A binder to this site on the bacterial small ribosomal subunit protein uS8 faces a mixed surface, where leucines and aromatic rings lie among charged side chains and stretches of backbone. Covering the nonpolar groups is favorable, but polar groups that lose their water need new partners. The binder here is a nanobody, which offers three loops (CDR1, CDR2 and CDR3) and part of its framework.

Target sequence: MTDPIADMLTRIRNANVVYRETVDVPASRMKRAIAQILKEEGFIRDYELVEDGKQGIIRLHLKYGPNRERVISGLKRISRPGLRVYAGYEELPRVLGGLGIAVLSTSKGIMTEKRARQEHIGGEVLCYVW

Starting nanobody: QVQLQESGGGLVQAGGSLRLSCAASGSTSDISMMGWYRQAPGKEREFVAGILLKWRTAYADSVKGRFTISRDNDTVYLQMNSLKPEDTAVYYCAAALYGNALSSGMYYYWGQGTQVTVSS

All structures and effects on binding are computed, and none has been tested by experiment. Residues are numbered sequentially along each chain, without an antibody numbering scheme, and belong to the binder unless assigned to the target. Each trial modifies the current lead, the best design so far, and is judged against it.

## Trial 1: Lys54Trp and Arg56His

Both substitutions lie in CDR2. Lys54 only grazes target Asn67. Arg56 forms a salt bridge with target Glu41, hydrogen-bonds to the backbone of target Glu41 and Leu99, and rests against target Phe43 and Leu99.

After these substitutions, the binder is predicted to hold the target far more loosely than the starting design does, and both are discarded. The model gives no reliable placement from which to read new contacts. Histidine is shorter than arginine and mostly uncharged, so it probably cannot maintain the same bonds, although the bulky Trp54 may also contribute.

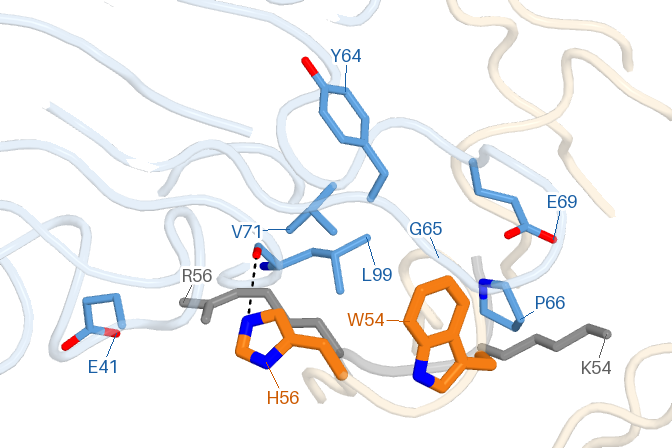
Arg56His and Lys54Trp, with old side chains in gray, new ones in orange, and target residues including Glu41, Glu69 and Leu99 in blue. Each close-up shows one of several predicted models, with close polar atoms joined by dashes; the description keeps to bonds found in a majority of the models.

## Trial 2: Trp55Asn and Leu102Met

Trp55 in CDR2 covers target Gly42, Phe43 and Val71, while Leu102 in CDR3 meets target Trp130.

The pair renders the binder less potent in predicted binding, and the starting design remains the current lead. The variant's position on the target is uncertain. Exchanging a broad indole ring for a small amide plausibly sacrifices nonpolar contact, but that effect cannot be separated from the methionine's.

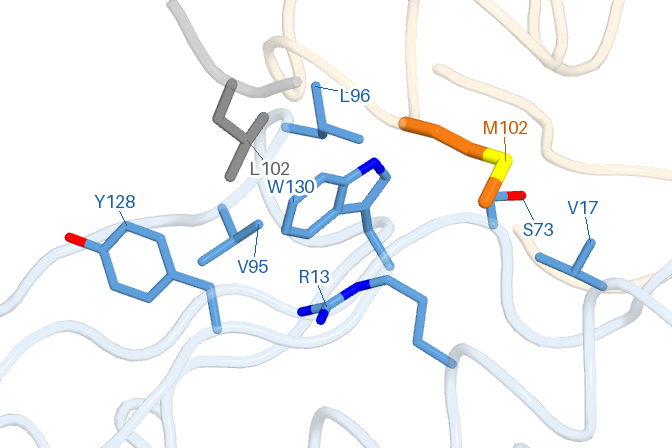
Leu102Met, with the variant laid onto the earlier design's pose, near target Leu96, Tyr128 and Trp130.

## Trial 3: Arg56Leu and Tyr107Met

Arg56 bridges target Glu41 and Leu99, whereas Tyr107 in CDR3 has no consistent partner on the target.

These substitutions leave the modeled hold much looser, and neither is kept. Again no dependable pose emerges. A leucine side chain can form neither a salt bridge nor hydrogen bonds, making the loss of arginine the likelier cause, though Tyr107 could help shape its loop.

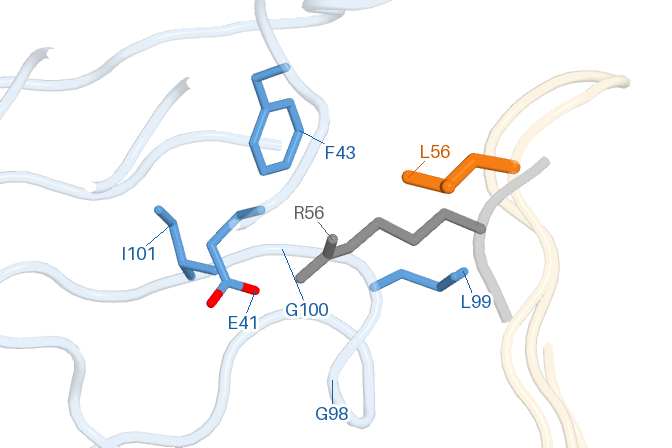
Arg56Leu beside target Glu41, Phe43 and Leu99.

## Trial 4: Leu53Gly and Ala101Ser

Leu53 in CDR2 leans on target Glu69, and Ala101 in CDR3 brushes target Trp130.

With both substitutions, the binder is expected to grip the target more tightly, and it becomes the current lead. Gly53 hardly reaches target Glu69 and Ser101 makes no lasting contact, but Leu52 now meets target Trp130. Glycine may help by removing a nonpolar group from beside a carboxylate, or by letting CDR2 settle differently. An indirect effect of the serine is also possible.

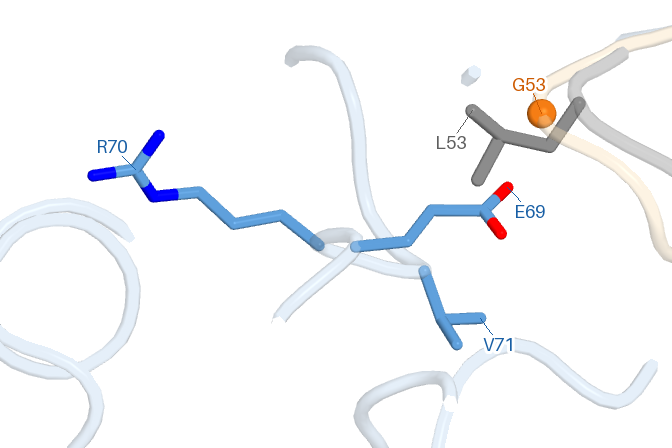
Leu53Gly beside target Glu69, Arg70 and Val71.

## Trial 5: Leu102Ile and Ser103Tyr

In CDR3 of the current lead, Leu102 touches target Leu96 and Trp130, while Ser103 has no regular contact.

The substitutions make the binder more potent by prediction, and both are carried forward. Ile102 occupies a different site, against Ala6 and Leu9 of a target helix, and its backbone hydrogen-bonds to that of target Arg77. Tyr103 lies against target Arg77 and Arg80. Aromatic rings pair well with arginine's flat, charged end, so the gain probably reflects this pairing together with the relocated loop.

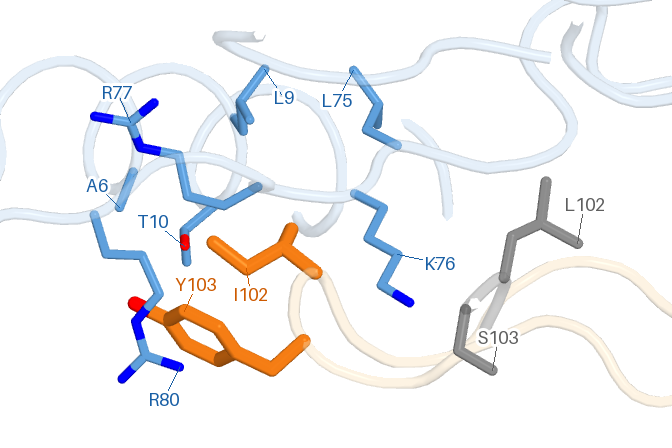
Leu102Ile and Ser103Tyr, with the old binder laid onto the new pose, near target Ala6, Leu9, Arg77 and Arg80.

## Trial 6: Ser32Ala and Arg56Lys

Ser32 in CDR1 just reaches target Ser73. Arg56 still has its original contacts with target Glu41, Phe43 and Leu99.

This pair leaves the computed hold far looser and is rejected. Ala32 sits much as serine did. Lys56 retains the contact and hydrogen bond with target Leu99 but loses target Glu41 and Phe43, and Ala58 parts from target Gly98. Positive charge alone appears insufficient: arginine's longer, forked side chain can serve several acceptors that lysine may be unable to span.

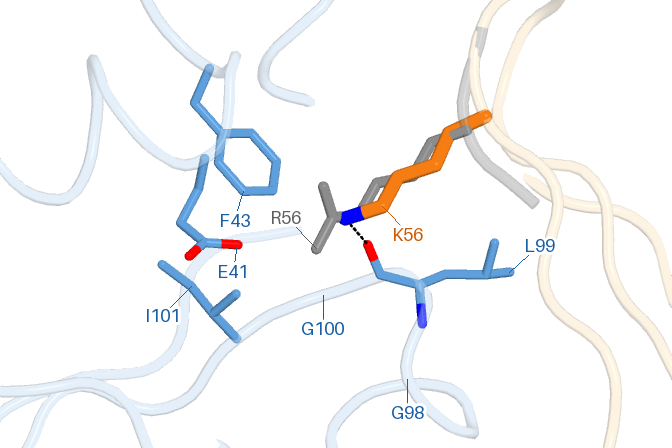
Arg56Lys among target Glu41, Phe43, Gly98 and Leu99.

## Trial 7: Tyr98Trp and Ile102Leu

In CDR3, Tyr98 rests on target Arg70 and Ser73, and Ile102 on target Ala6 and Leu9.

After the exchange, the binder is predicted to hold on more loosely, so the current lead stands. Both positions keep their contacts. Trp98 adds target Val17 and a hydrogen bond to the backbone of target Ser73, while Leu102 adds target Thr10 and Leu75. The contacts do not explain the decline, and they show that touching more of a target need not improve a design.

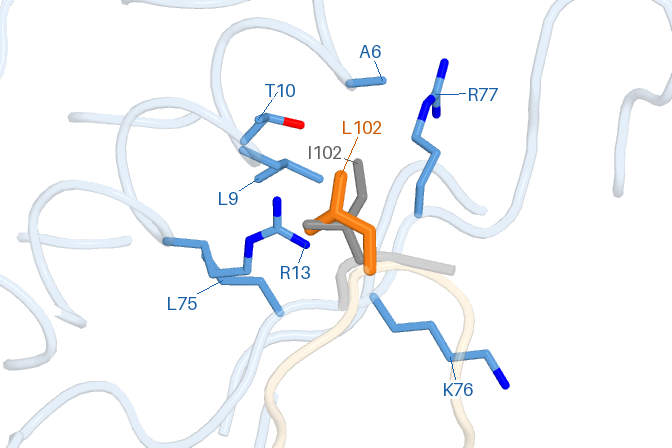
Ile102Leu among target Ala6, Leu9, Thr10, Leu75 and Arg77.

## Trial 8: Met33Phe and Ala96Val

Met33 in CDR1 contacts target Leu99, while Ala96 in CDR3 does not consistently reach the target.

Together the substitutions render the binder more potent in the model, giving a new lead. Phe33 keeps target Leu99, and both Phe33 and Val96 reach target Leu96. The larger nonpolar side chains probably bury that leucine more fully. The improvement comes even though Trp55 loses target Gly42, Phe43 and Val71.

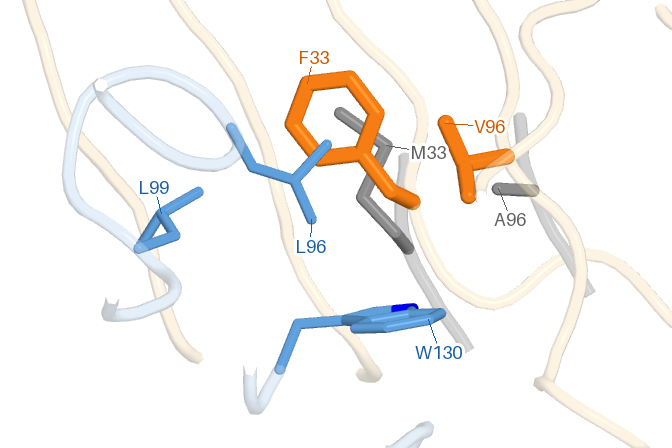
Met33Phe and Ala96Val beside target Leu96, Leu99 and Trp130.

## Trial 9: Gly53Arg and Ile102Phe

Gly53 skims target Glu69. Ile102 now nestles among target Ala6, Leu9, Thr10 and Leu75, with its backbone bonded to target Arg77.

The substitutions leave the predicted grip much looser and are dropped. Arg53 contacts target Glu69 and hydrogen-bonds to target Ser73 and the backbone of target Arg70. Phe102 lies against target Lys76 and Arg77, having lost the helix and the backbone bond, and Tyr103 loses target Arg77. The phenyl ring may be too bulky for the helix site, although replacing the flexible Gly53 could carry its own cost.

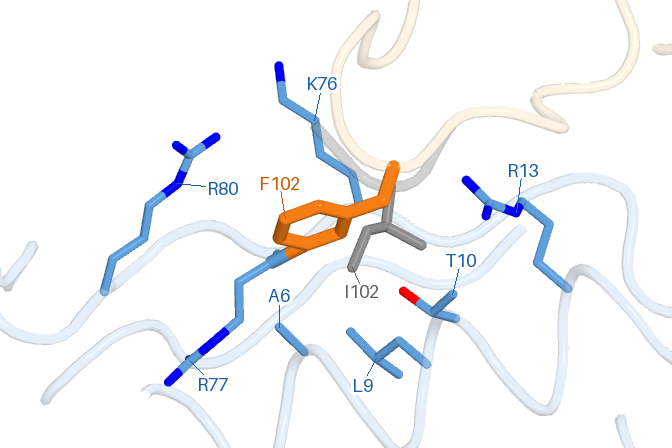
Ile102Phe with target Ala6, Leu9, Lys76 and Arg77.

## Trial 10: Ala58Trp and Leu97Ala

Ala58 in CDR2 sits against target Leu99, and Leu97 in CDR3 makes glancing contact with target Trp130.

After these substitutions, the binder is expected to hold the target more loosely, and the current lead is retained. Trp58 covers target Gly98 and Leu99 and hydrogen-bonds to the backbone of target Gly97, while Ala97 has no stable contact.

Elsewhere, Leu52 gains target Ser73, and Tyr98 moves from that serine to target Arg13 and Gly74. Lys54 no longer rests against target Glu69, and Gly99 loses its backbone hydrogen bond with target Ser73. Either substitution may disturb the loops enough to outweigh the local gains.

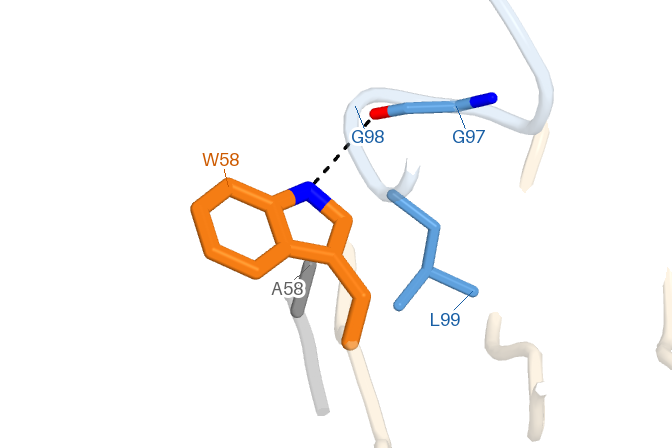
Ala58Trp beside target Gly97, Gly98 and Leu99.

## Trial 11: Lys54Ser and Met106Pro

Lys54 lies against target Glu69 and bonds to it through the binder's backbone. Met106 in CDR3 touches target Val95, Leu96 and Trp130.

The pair leaves the computed hold tighter, and this variant becomes the current lead. Ser54 keeps the backbone bond and adds a side-chain hydrogen bond to target Glu69. Pro106 retains target Leu96 and Trp130. Trp55 regains target Gly42, Phe43 and Val71, although Phe47 loses target Leu96. Serine's hydroxyl suits a carboxylate, and proline may stiffen CDR3 in its bound shape, so either could be responsible.

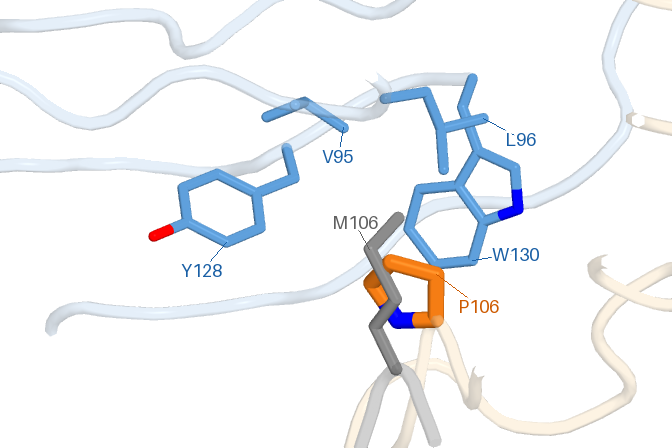
Met106Pro near target Val95, Leu96, Tyr128 and Trp130.

## Trial 12: Ser32Arg and Ile102Ser

Ser32 lightly touches target Ser73 and Trp130. Ile102 contacts target Ala6 and Leu9 and the backbone of target Arg77.

These substitutions leave the predicted hold about as it was, and they are not adopted. The binder shifts on the target. Arg32 forms a salt bridge with target Glu69 and hydrogen bonds to target Ser73 and the backbone of target Arg70. Ser102 trades the isoleucine's contacts for a backbone hydrogen bond to target Lys76. Trp55 loses its patch, while Leu52 gains target Leu96 and Tyr98 gains target Asn16 and Val17. Gains and losses may roughly cancel.

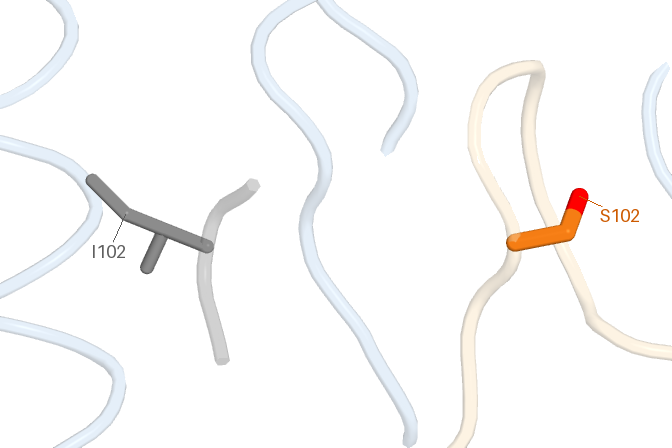
Ile102Ser, with the old binder laid onto the new pose and no target residue close enough to be drawn.

## Trial 13: Tyr103Thr and Pro106Val

Tyr103 lies along target Arg77 and Arg80, and Pro106 against target Leu96 and Trp130.

After both are replaced, the binder holds on far more loosely in the model, so the current lead stays. Thr103 has no persistent contact, and Val106 keeps only target Trp130. Trp55 leaves its patch, though Ile102 gains target Leu75. Threonine is probably too short to reach the arginines, and losing proline's rigidity may add to the cost.

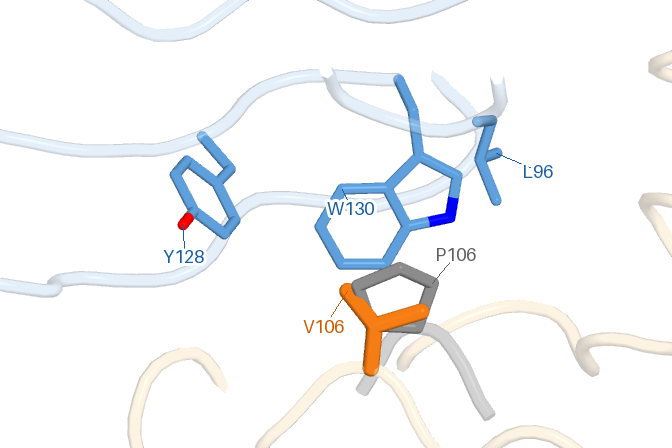
Pro106Val beside target Leu96, Tyr128 and Trp130.

## Trial 14: Val96Ser and Tyr108Phe

Val96 and Tyr108, at opposite ends of CDR3, both touch target Leu96.

The substitutions render the binder less potent in predicted binding and are set aside. Phe108 keeps its contact, but Ser96 and Pro106 both lose target Leu96, and Trp55 loses target Gly42 and Phe43. A small polar residue at position 96 likely weakens the nonpolar cluster, though the missing tyrosine hydroxyl may also matter.

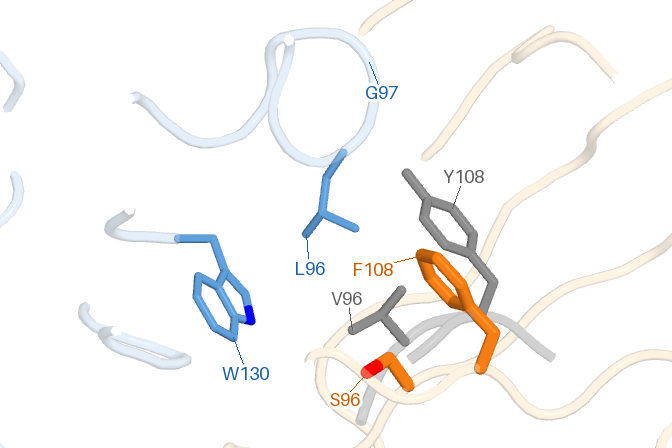
Tyr108Phe and Val96Ser near target Leu96, Gly97 and Trp130.

## Trial 15: Phe33Met and Ile102Val

Phe33 spans target Leu96 and Leu99, and Ile102 sits on target Ala6 and Leu9.

This pair leaves the modeled hold essentially unchanged, and the current lead is kept. Met33 reaches both target leucines. Val102 contacts target Leu9 and Arg13 and preserves the backbone bond with target Arg77. Phe47 gains target Leu96 and Leu99, and Arg56 gains target Phe43. Both positions seem to tolerate these nonpolar alternatives, at least in combination.

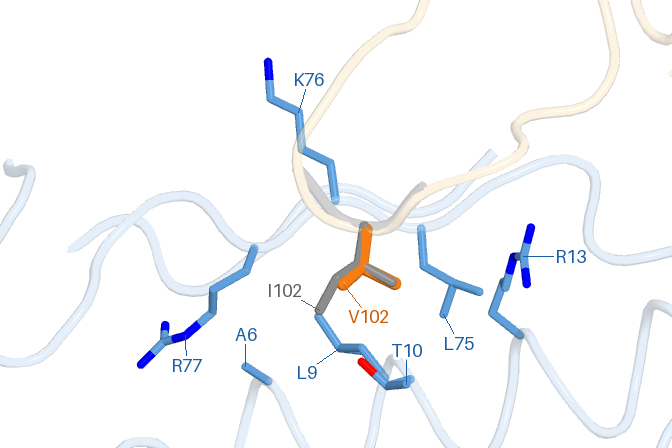
Ile102Val among target Ala6, Leu9, Arg13 and Arg77.

## The resulting design

The best design is the lead from trial 11: QVQLQESGGGLVQAGGSLRLSCAASGSTSDISFMGWYRQAPGKEREFVAGILGSWRTAYADSVKGRFTISRDNDTVYLQMNSLKPEDTAVYYCAAVLYGNSIYSGPYYYWGQGTQVTVSS

It carries Met33Phe, Leu53Gly, Lys54Ser, Ala96Val, Ala101Ser, Leu102Ile, Ser103Tyr and Met106Pro. Its interface is modeled with confidence, and it is predicted to bind far better than the starting nanobody.

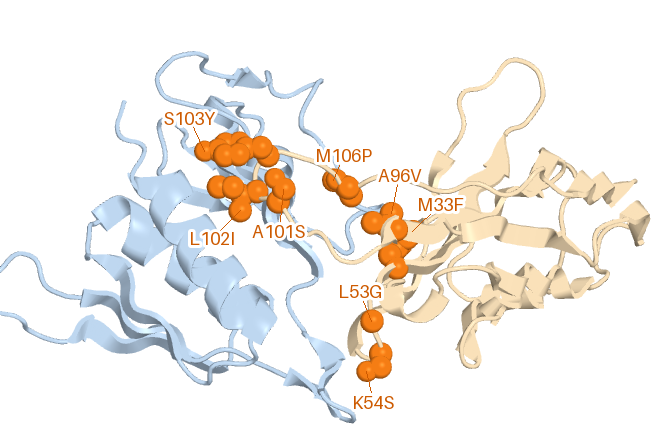
The whole final complex, with the target in pale blue, the binder in pale orange, and side chains that differ from the start as orange spheres.

The predictions favor arginine at binder position 56, linking target Glu41 and Leu99, since every variant that replaces it fares far worse. They also favor nonpolar cover over target Leu96, Leu99 and Trp130, supplied by phenylalanine or methionine at 33 together with Leu52, Val96, Pro106 and Tyr108. In CDR3, they favor an aromatic residue at 103 against target Arg77 and Arg80, and isoleucine or valine at 102 against the target helix. Near target Glu69, they favor the small Gly53 and Ser54, with Trp55 retained even though its contacts come and go.

The same predictions argue against small polar residues at 96 and 103, and against added bulk at 53, 54, 58, 98 and 102, even where it creates new contacts. Because the substitutions come in pairs, each preference for a single position remains an inference.